Target, a bacterial holo-[acyl-carrier-protein] synthase: MSLHGIGVDIVDIARIQRLLDRHGERFLARCFRPGELGSAADGRDRFGLAARVAGRWAVKEACLKAMGGDLRGIPYADIEVSREQGAGPSVTLHGRAAAAHADRGGGRILASLSHERRAAVGMVVIEG
Starting nanobody, numbered sequentially from its first residue: EVQLVESGGGLVQAGGSLRLSCVASGITLRNNNNAWYRQPPGNERDWVATILSKVKLYADSVKGRFTVSRDNAKNTLYLQMNSLEPEDTATYYCWDDRFQIWGQGTLVTVSS

This is the structural model for those sequences.
Amino acid sequence: MSLHGIGVDIVDIARIQRLLDRHGERFLARCFRPGELGSAADGRDRFGLAARVAGRWAVKEACLKAMGGDLRGIPYADIEVSREQGAGPSVTLHGRAAAAHADRGGGRILASLSHERRAAVGMVVIEG
Amino acid sequence: EVQLVESGGGLVQAGGSLRLSCVASGITLRNNNNAWYRQPPGNERDWVATILSKVKLYADSVKGRFTVSRDNAKNTLYLQMNSLEPEDTATYYCWDDRFQIWGQGTLVTVSS
Repeated sequence: MSLHGIGVDIVDIARIQRLLDRHGERFLARCFRPGELGSAADGRDRFGLAARVAGRWAVKEACLKAMGGDLRGIPYADIEVSREQGAGPSVTLHGRAAAAHADRGGGRILASLSHERRAAVGMVVIEG
Repeated sequence: EVQLVESGGGLVQAGGSLRLSCVASGITLRNNNNAWYRQPPGNERDWVATILSKVKLYADSVKGRFTVSRDNAKNTLYLQMNSLEPEDTATYYCWDDRFQIWGQGTLVTVSS
């Protein structure tokens, strides 16, 4: 087993809540693809929107770190974080993120996230 | 002893550029939501730009002309203002969301 990258990020949920309160539509449109948060909002998630956004955002940040961290110009929306019923998060890369990943050798992207009342944690591992 | 101190304001002709700085002391700006606001003469304070990590958000009136950035090593928030218009005349304020504090402001005057 070969690891090509690892990243972790911790996100303060209250910080995300305040951002949503002030700039919600602009922030979500800038960082998330249409429908990316839809399954999180269907009423099965016991956490509020801020927690769901914080978790996915932490995974996006962790993914950038795992890919090397110096990936200028990669939109956060290029790193799509989705959650299937009963499964952990998965990452789908688009556009510039996909190109950068391929240029660095590609590989399977594994993700995990967890959150409590105050914070969300995202972790990404890239296999060789 | 927590404060934000803006600088870089002044008088500039329309079409010109200015770079504003906001130096923080007593707090660390890293990973905070930081913003620039402005208050035109006789008007309310308006939002200009926000930076969260690498995400940058702009008011429609400044998009494409202004750039917000942050240097974590210098604990400084910046606002690069290009293609300035007379309507950009205002006192510009730096803001930190985590500590809910404002700077004292720096005046920008854009003459036609």
Both the structures and the outcomes below are computed: predicted interfaces, not measured affinities, decide how each design ranks.

## Trial 1: Val55Thr

Valine and threonine have nearly the same size and shape, but threonine carries a hydroxyl. What happens when the binder's CDR2 residue 55 takes this replacement?

Result: Val55Thr far underperforms the parent sequence in silico, so the starting design remains the parent. Val55 rests against the target's Cys31, Trp57 and Tyr76. With Thr55 the model finds no dependable placement for the binder, so there are no new contacts to compare. A likely reason is polarity: the hydroxyl suits this largely nonpolar surface poorly.

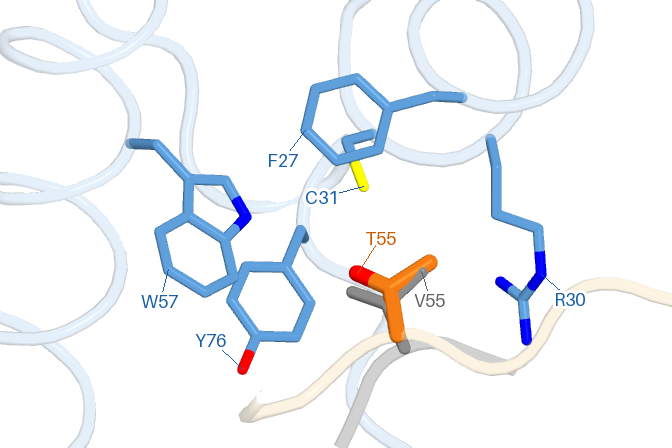
Val55Thr beside the target's Phe27, Arg30, Cys31, Trp57 and Tyr76, with the old side chain gray, the new one orange, the target's residues blue, and the variant laid onto the earlier design's pose. Throughout, dashed lines are the polar contacts of just the one model drawn; the discussion ignores those that don't recur across predictions.

## Trial 2: Asn33Val

In CDR1, Asn33 can form hydrogen bonds through its side chain; valine cannot. Does the exchange cost the design anything?

Result: Asn33Val is predicted to bind more tightly than the parent sequence, and it becomes the new parent. Asn33 both hydrogen-bonds to the target's Arg15 and lies against it. Val33 keeps only the second of these contacts, and the binder's Leu52 also loses its contact with the target's Leu19. The contact list alone would not forecast a gain. One possible reason is that a nonpolar side chain pays less than asparagine to leave water.

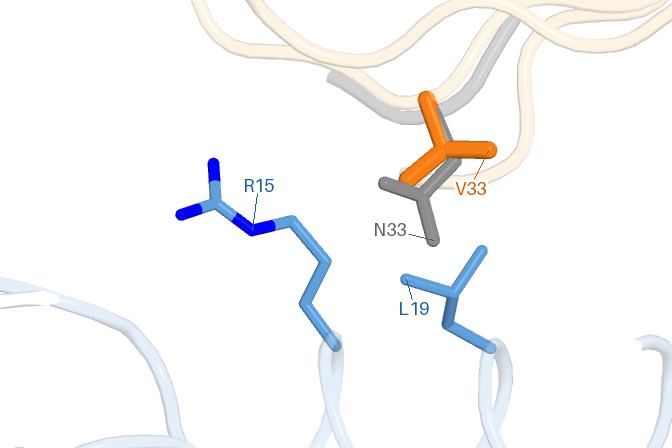
Asn33Val in CDR1, with the target's Arg15 and Leu19.

## Trial 3: Asn32Lys

Next door in CDR1, the replacement Asn32Lys adds length and a positive charge. Can the interface take it?

Result: this variant is predicted to bind far more weakly, and the parent sequence stays as it was. Asn32 has only a marginal contact with the target's Arg15, and the lysine variant yields no pose that can be trusted. The old contact is too slight to explain so large a drop. Bringing a positive charge toward the positive Arg15 may contribute.

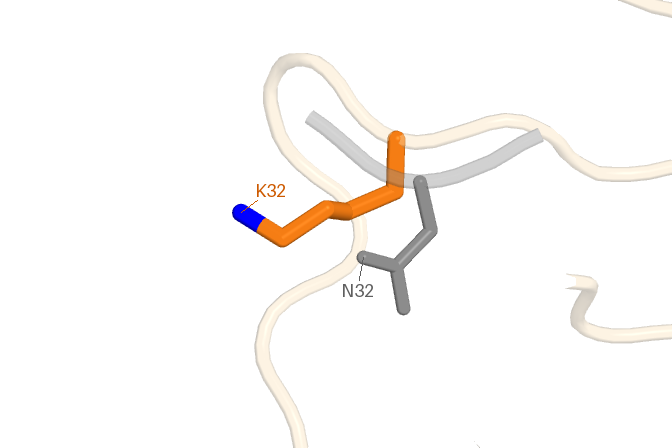
Asn32Lys in CDR1, where no target residue is close enough to be drawn.

## Trial 4: Leu57Trp

Tryptophan offers far more surface than leucine. Does CDR2 position 57 profit from it?

Result: Leu57Trp far underperforms the parent sequence in silico and is not carried forward. Leu57 nestles among the target's His23, Arg26, Phe27 and Arg30. For Trp57 the prediction settles on no reliable arrangement. Size is the plausible culprit: a side chain already touching four residues may have no room to grow this much.

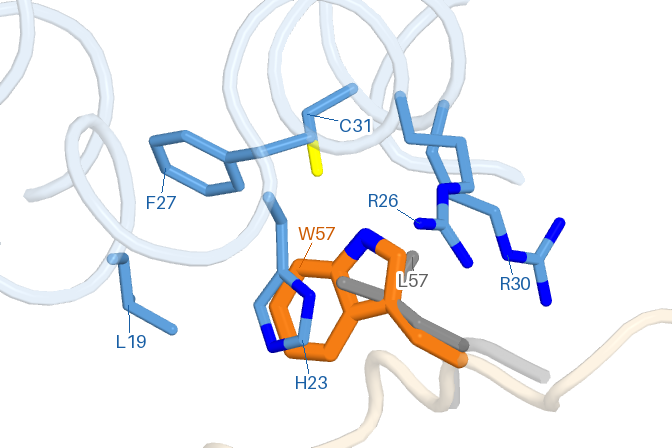
Leu57Trp in CDR2, with the target's Leu19, His23, Arg26, Phe27, Arg30 and Cys31.

## Trial 5: Leu52Ile with Ser53Thr

Two neighboring CDR2 residues change together, each gently: Leu52Ile moves a branch, and Ser53Thr adds a methyl group. Do two small steps add up to a difference?

Result: the pair performs about as well as the parent sequence, which is kept. Leu52 touches the target's Arg15 and Trp57; Ile52 touches Leu19, Phe27 and Trp57 instead. Thr53 preserves the hydrogen bonds that Ser53 makes to Glu61 and Tyr76. Elsewhere, the binder's Val33 gains contact with Leu19, and the backbone of its Tyr58 gains a hydrogen bond to Arg26. Both replacements conserve polarity, which may be why little changes, though their separate effects are unknown.

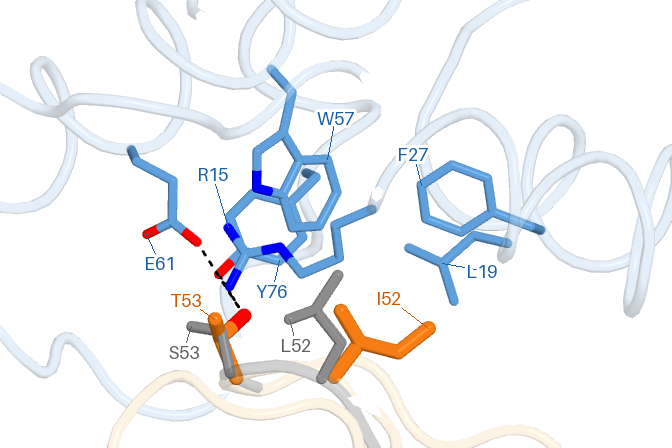
Leu52Ile and Ser53Thr, with the target's Arg15, Leu19, Phe27, Trp57, Glu61 and Tyr76.

## Trial 6: Val33Met with Leu57Gly

Here CDR1 receives a longer nonpolar side chain through Val33Met, while CDR2 loses one entirely through Leu57Gly. Where does the balance fall?

Result: the double variant is predicted to bind far more weakly, so the parent sequence stands. Val33 lies against the target's Arg15, and Leu57 against His23, Arg26, Phe27 and Arg30. The variant gives no credible pose. Glycine removes every side-chain contact at 57, a plausible source of harm, but no trial separates it from the methionine.

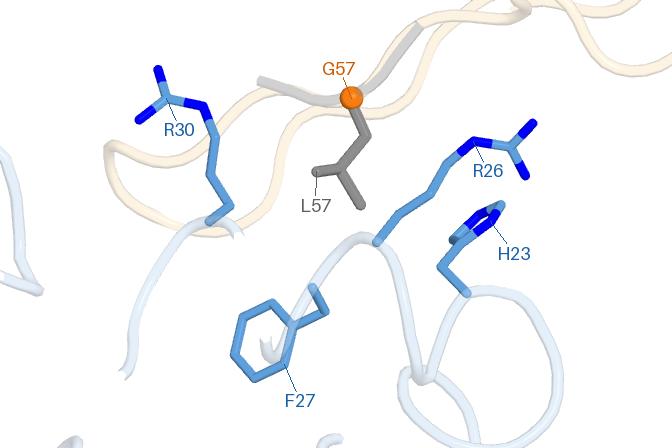
Leu57Gly, laid onto the earlier design's pose, with the target's His23, Arg26, Phe27 and Arg30.

## Trial 7: Val55Leu

Back to CDR2 position 55. Leucine is nonpolar like valine but one carbon larger. Does the extra reach matter?

Result: Val55Leu outperforms the parent sequence in silico and becomes the new parent. Val55 meets the target's Cys31, Trp57 and Tyr76. Leu55 keeps Cys31 and Trp57, adds Phe27 and Arg30, and gives up Tyr76. Meanwhile, the backbone of the binder's Lys54 gains a hydrogen bond to Tyr76, and Val33 now touches Leu19. The likely benefit is greater nonpolar contact from a modestly larger side chain.

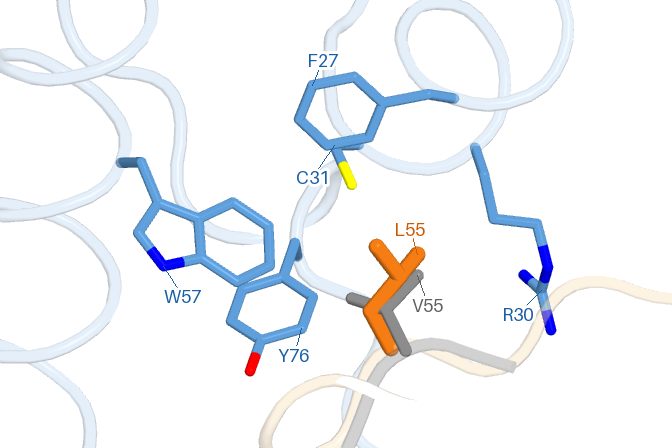
Val55Leu in CDR2, with the target's Phe27, Arg30, Cys31, Trp57 and Tyr76.

## Trial 8: Asn32Gly

Suppose CDR1 residue 32 loses its side chain altogether. Does anyone at the interface notice?

Result: Asn32Gly ranks level with the parent sequence, which does not change. Neither Asn32 nor Gly32 holds a steady contact with the target. The one gain lies elsewhere, a hydrogen bond from the backbone of the binder's Lys56 to the target's Arg30, and it brings no clear predicted advantage. The simplest inference is that the asparagine side chain contributes little here.

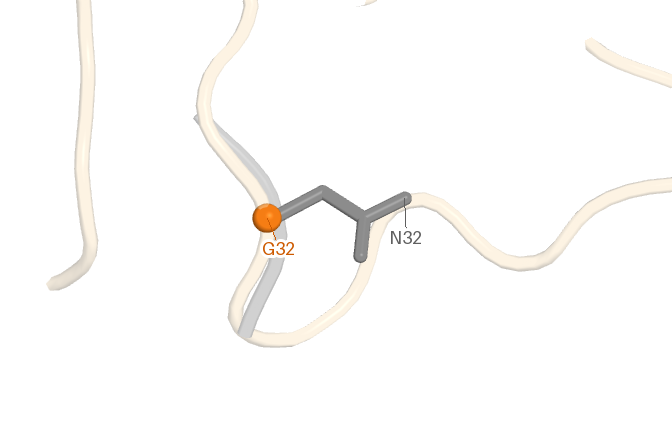
Asn32Gly in CDR1, where no target residue is close enough to be drawn.

## Trial 9: Asp97Tyr

Tyrosine is a common contact residue in antibody loops. Can it stand in for the acidic Asp97 of CDR3?

Result: Asp97Tyr is predicted to bind far more weakly, and the parent sequence is retained. Asp97 forms salt bridges with the target's Arg18 and Arg22 and also rests against Arg18. No dependable pose emerges with Tyr97. The probable loss is charge: tyrosine is neutral and cannot form those salt bridges.

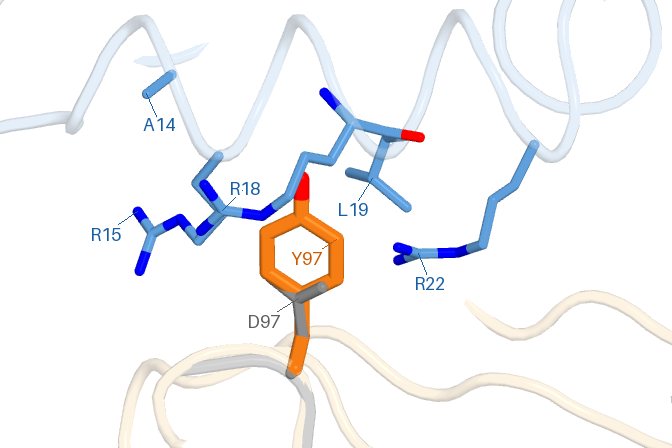
Asp97Tyr, laid onto the earlier design's pose, with the target's Ala14, Arg15, Arg18, Leu19 and Arg22.

## Trial 10: Leu55Tyr

The parent sequence now has leucine at position 55. Would an aromatic ring with a hydroxyl serve CDR2 better?

Result: Leu55Tyr far underperforms in silico, leaving the parent sequence in place. Leu55 touches the target's Phe27, Arg30, Cys31 and Trp57, whereas the tyrosine variant cannot be placed with any assurance. Tyrosine is both bulkier and more polar than leucine, and either property could be at fault.

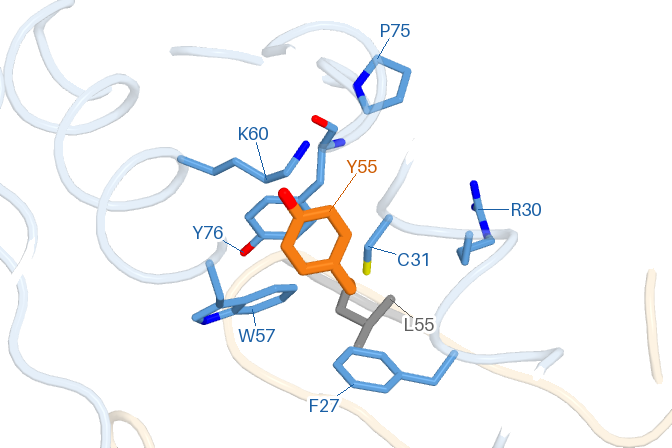
Leu55Tyr, laid onto the earlier design's pose, with the target's Phe27, Arg30, Cys31, Trp57, Lys60, Pro75 and Tyr76.

## Trial 11: Leu55Pro

Proline is nonpolar, like leucine, but its ring restricts the backbone. Is being nonpolar enough at position 55?

Result: it is not, according to the prediction. Leu55Pro is expected to bind far more weakly, and the parent sequence carries on. The leucine's contacts with the target's Phe27, Arg30, Cys31 and Trp57 have no trustworthy counterpart in the variant. Proline's smaller reach and stiff backbone may both work against this part of CDR2.

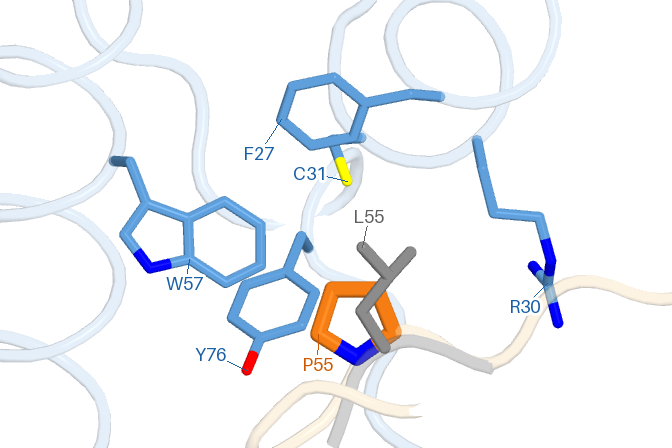
Leu55Pro, laid onto the earlier design's pose, with the target's Phe27, Arg30, Cys31, Trp57 and Tyr76.

## Trial 12: Lys54Arg

Lysine and arginine are both long and positively charged, but arginine's end group can form more hydrogen bonds. Does CDR2 position 54 make use of that?

Result: Lys54Arg outperforms the parent sequence in silico and replaces it. Lys54 lies along the target's Leu64 and Tyr76, and its backbone hydrogen-bonds to Tyr76. Arg54 retains all of this, and its side chain adds a hydrogen bond to the backbone of Leu71. That extra bond is a reasonable explanation for the gain, since the charge is unchanged.

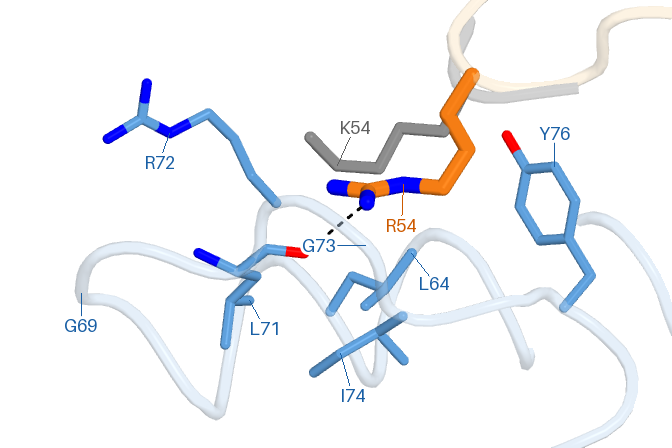
Lys54Arg in CDR2, with the target's Leu64, Gly69, Leu71, Arg72, Gly73, Ile74 and Tyr76.

## Trial 13: Leu52Tyr with Asp97Glu

Leu52Tyr puts an aromatic, hydroxyl-bearing residue in CDR2, while Asp97Glu lengthens the acid in CDR3. What do they do together?

Result: the combination comes out about even with the parent sequence, which remains. Leu52 touches the target's Arg15 and Trp57. Tyr52 touches both, adds Leu19, and hydrogen-bonds to Arg15. Asp97 bridges to Arg18 and Arg22, but Glu97 bridges only to Arg18. A gain at 52 may be offset by a loss at 97, though the pair cannot show this.

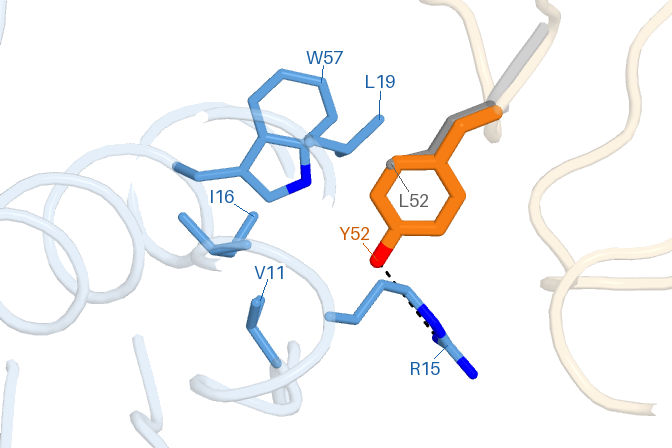
Leu52Tyr in CDR2, with the target's Val11, Arg15, Ile16, Leu19 and Trp57.

## Trial 14: Gln100Arg

CDR3 residue 100 is a neutral glutamine. What does a positive charge do there?

Result: Gln100Arg is predicted to perform about the same as the parent sequence, so nothing is carried forward. Gln100 only grazes the target's Arg18 and Arg22, and Arg100 puts a like charge close to Arg18. Repulsion would be expected to hurt, yet no clear penalty appears, perhaps because the residue has so little contact to begin with.

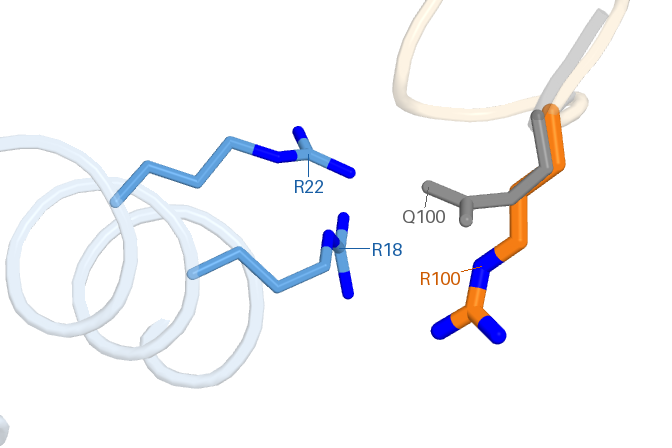
Gln100Arg in CDR3, with the target's Arg18 and Arg22.

## Trial 15: Arg54Glu

Position 54 now holds arginine. What if its charge is reversed?

Result: Arg54Glu underperforms the parent sequence in silico, and the arginine stays. Arg54 lies against the target's Leu64 and Tyr76, and its side chain bonds to the backbone of Leu71. Glu54 keeps the contact with Tyr76 and the backbone hydrogen bond to it, but loses Leu64 and Leu71. The binder's Ser53 also loses its hydrogen bond to Tyr76. Glutamate's shorter reach is one likely reason, and its negative charge may be another.

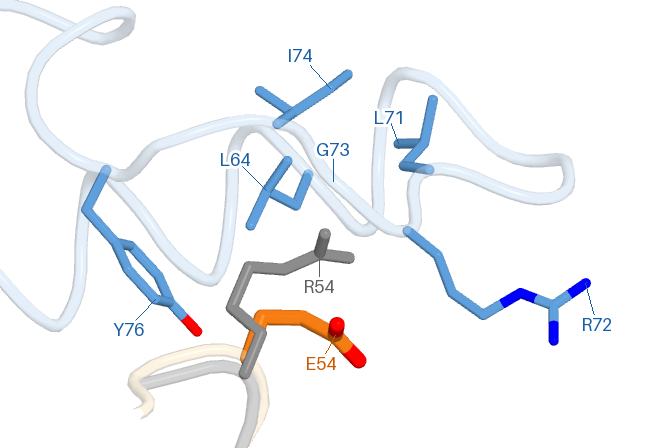
Arg54Glu in CDR2, with the target's Leu64, Leu71, Arg72, Gly73, Ile74 and Tyr76.

## Trial 16: Asp97Asn

Asparagine nearly copies aspartate's shape but has no charge. Which of the two matters at CDR3 position 97?

Result: Asp97Asn is predicted to bind far more weakly, and the parent sequence holds. Asp97 makes salt bridges to the target's Arg18 and Arg22; the asparagine variant has no pose worth reading for contacts. Because size hardly changes, the missing negative charge is the natural inference.

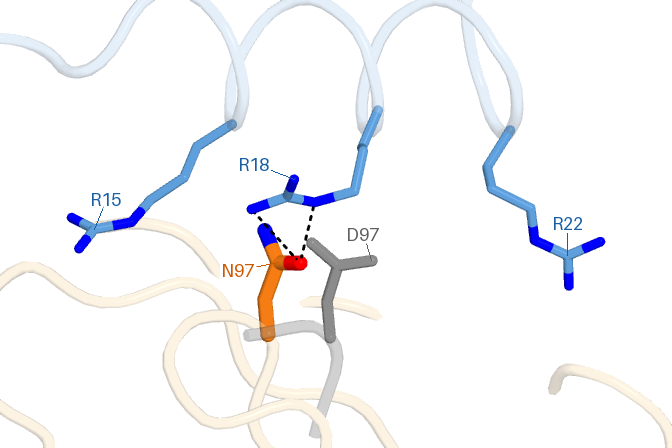
Asp97Asn in CDR3, with the target's Arg15, Arg18 and Arg22.

## Trial 17: Ser53Arg with Asp97Asn

The same Asp97Asn replacement returns, now joined in CDR2 by Ser53Arg, which exchanges a small polar residue for a long charged one. Does the company change anything?

Result: the pair falls far below the parent sequence in silico, and the parent is kept. Ser53 hydrogen-bonds to the target's Glu61 and Tyr76, while Asp97 bridges to Arg18 and Arg22. Again the computed complex is too uncertain to interpret. Asp97Asn alone already brings a large drop, so loss of charge at 97 could account for this result, and the effect of Ser53Arg remains unknown.

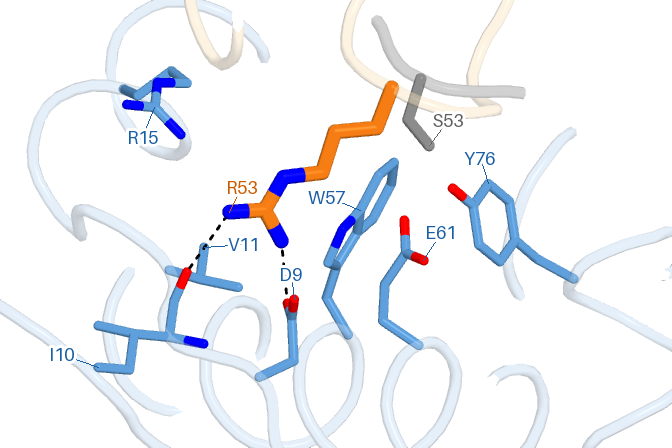
Ser53Arg in CDR2, with the target's Asp9, Ile10, Val11, Arg15, Trp57, Glu61 and Tyr76.

## Trial 18: Asn31Arg with Leu52Tyr

Leu52Tyr also comes back, this time beside Asn31Arg, which brings a positive charge to CDR1. How does this pairing fare?

Result: the double variant is predicted to bind more tightly than the parent sequence and takes its place. Asn31 offers a backbone hydrogen bond to the target's Arg15. Arg31 instead forms a salt bridge with Asp9, although it also sits near the like-charged Lys65. Tyr52 hydrogen-bonds to Arg15 and touches Arg15, Leu19 and Trp57, where Leu52 reaches only Arg15 and Trp57. The new polar and charged contacts plausibly help, but the credit cannot be divided between the two replacements.

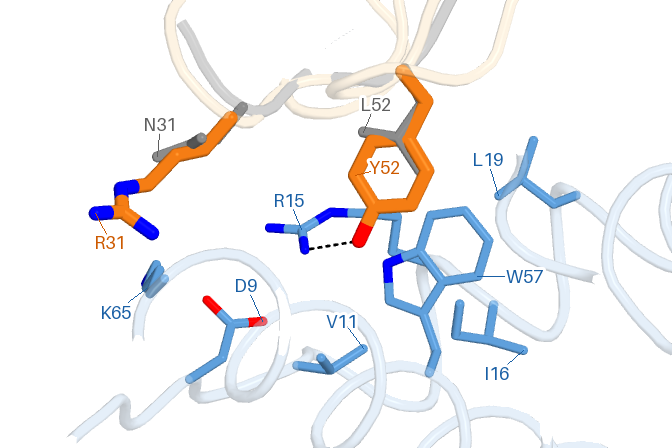
Asn31Arg and Leu52Tyr, with the target's Asp9, Val11, Arg15, Ile16, Leu19, Trp57 and Lys65.

## Trial 19: Tyr52Phe with Leu57Tyr

Tyr52Phe removes a hydroxyl from CDR2, and Leu57Tyr adds one, along with a ring, five positions later. Is this an even trade?

Result: far from it in the prediction. The pair greatly underperforms the parent sequence, which stands. Tyr52 hydrogen-bonds to the target's Arg15 and touches Arg15, Leu19 and Trp57; Leu57 sits against His23, Arg26, Phe27 and Arg30. The variant leaves no reliable pose. Phenylalanine cannot make the side-chain hydrogen bond, and tyrosine is larger and more polar than leucine, but which change does the damage is unresolved.

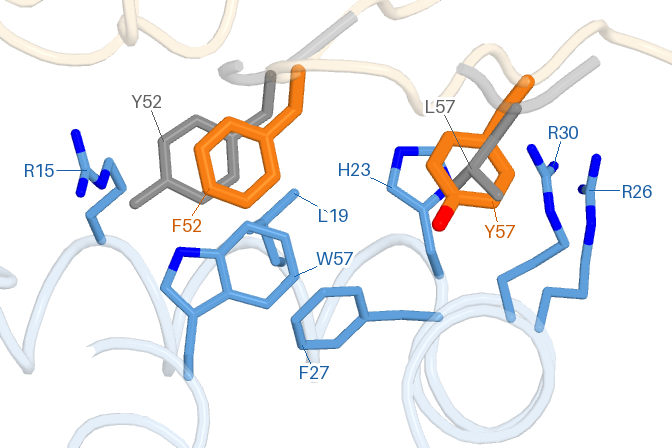
Tyr52Phe and Leu57Tyr, with the target's Arg15, Leu19, His23, Arg26, Phe27, Arg30 and Trp57.

## What this target wants from a binder

The best design overall is the parent sequence left by trial 18. It carries Asn31Arg, Asn33Val, Leu52Tyr, Lys54Arg and Val55Leu, and is predicted to bind far more tightly than the starting design.

Final design: EVQLVESGGGLVQAGGSLRLSCVASGITLRRNVNAWYRQPPGNERDWVATIYSRLKLYADSVKGRFTVSRDNAKNTLYLQMNSLEPEDTATYYCWDDRFQIWGQGTLVTVSS

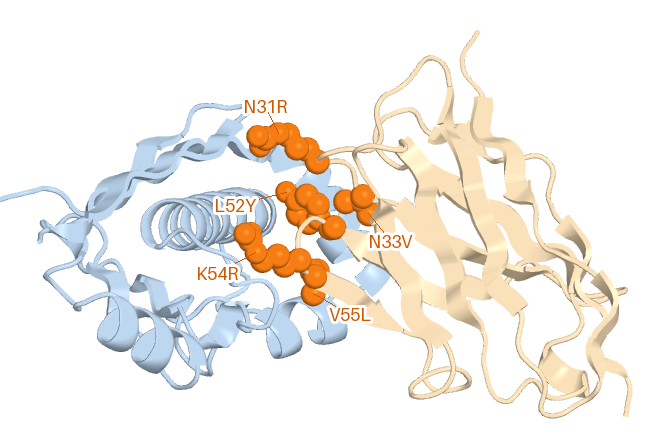
The whole final complex, with the target pale blue, the binder pale orange, and the side chains that differ from the start shown as orange spheres.

The predictions favor a nonpolar, branched side chain at binder position 55, facing the target's Phe27, Arg30, Cys31 and Trp57. Leucine ranks above valine, while threonine, tyrosine and proline all fall far behind. At 57, leucine is the safe choice: tryptophan fails on its own, and glycine and tyrosine appear only in failing pairs.

Position 97 calls for a negative charge opposite the target's Arg18 and Arg22. Neutral tyrosine and asparagine each rank far worse; glutamate is tolerated in a pair. At 54, a long, positive side chain is favored, with arginine ahead of lysine and glutamate behind arginine. In the final model, Arg54 also forms a salt bridge with the target's Glu61.

In CDR1, valine is favored over asparagine at 33. Position 32 accepts glycine but not lysine, so added positive charge there is best avoided. Arginine at 31 and tyrosine at 52 are promising together, by way of the target's Asp9 and Arg15, but neither is proven alone. Ser53 can keep its hydrogen bonds to Glu61 and Tyr76; threonine is tolerated in a pair, and arginine is untested by itself. Position 100 seems to offer little, at least through a switch to arginine.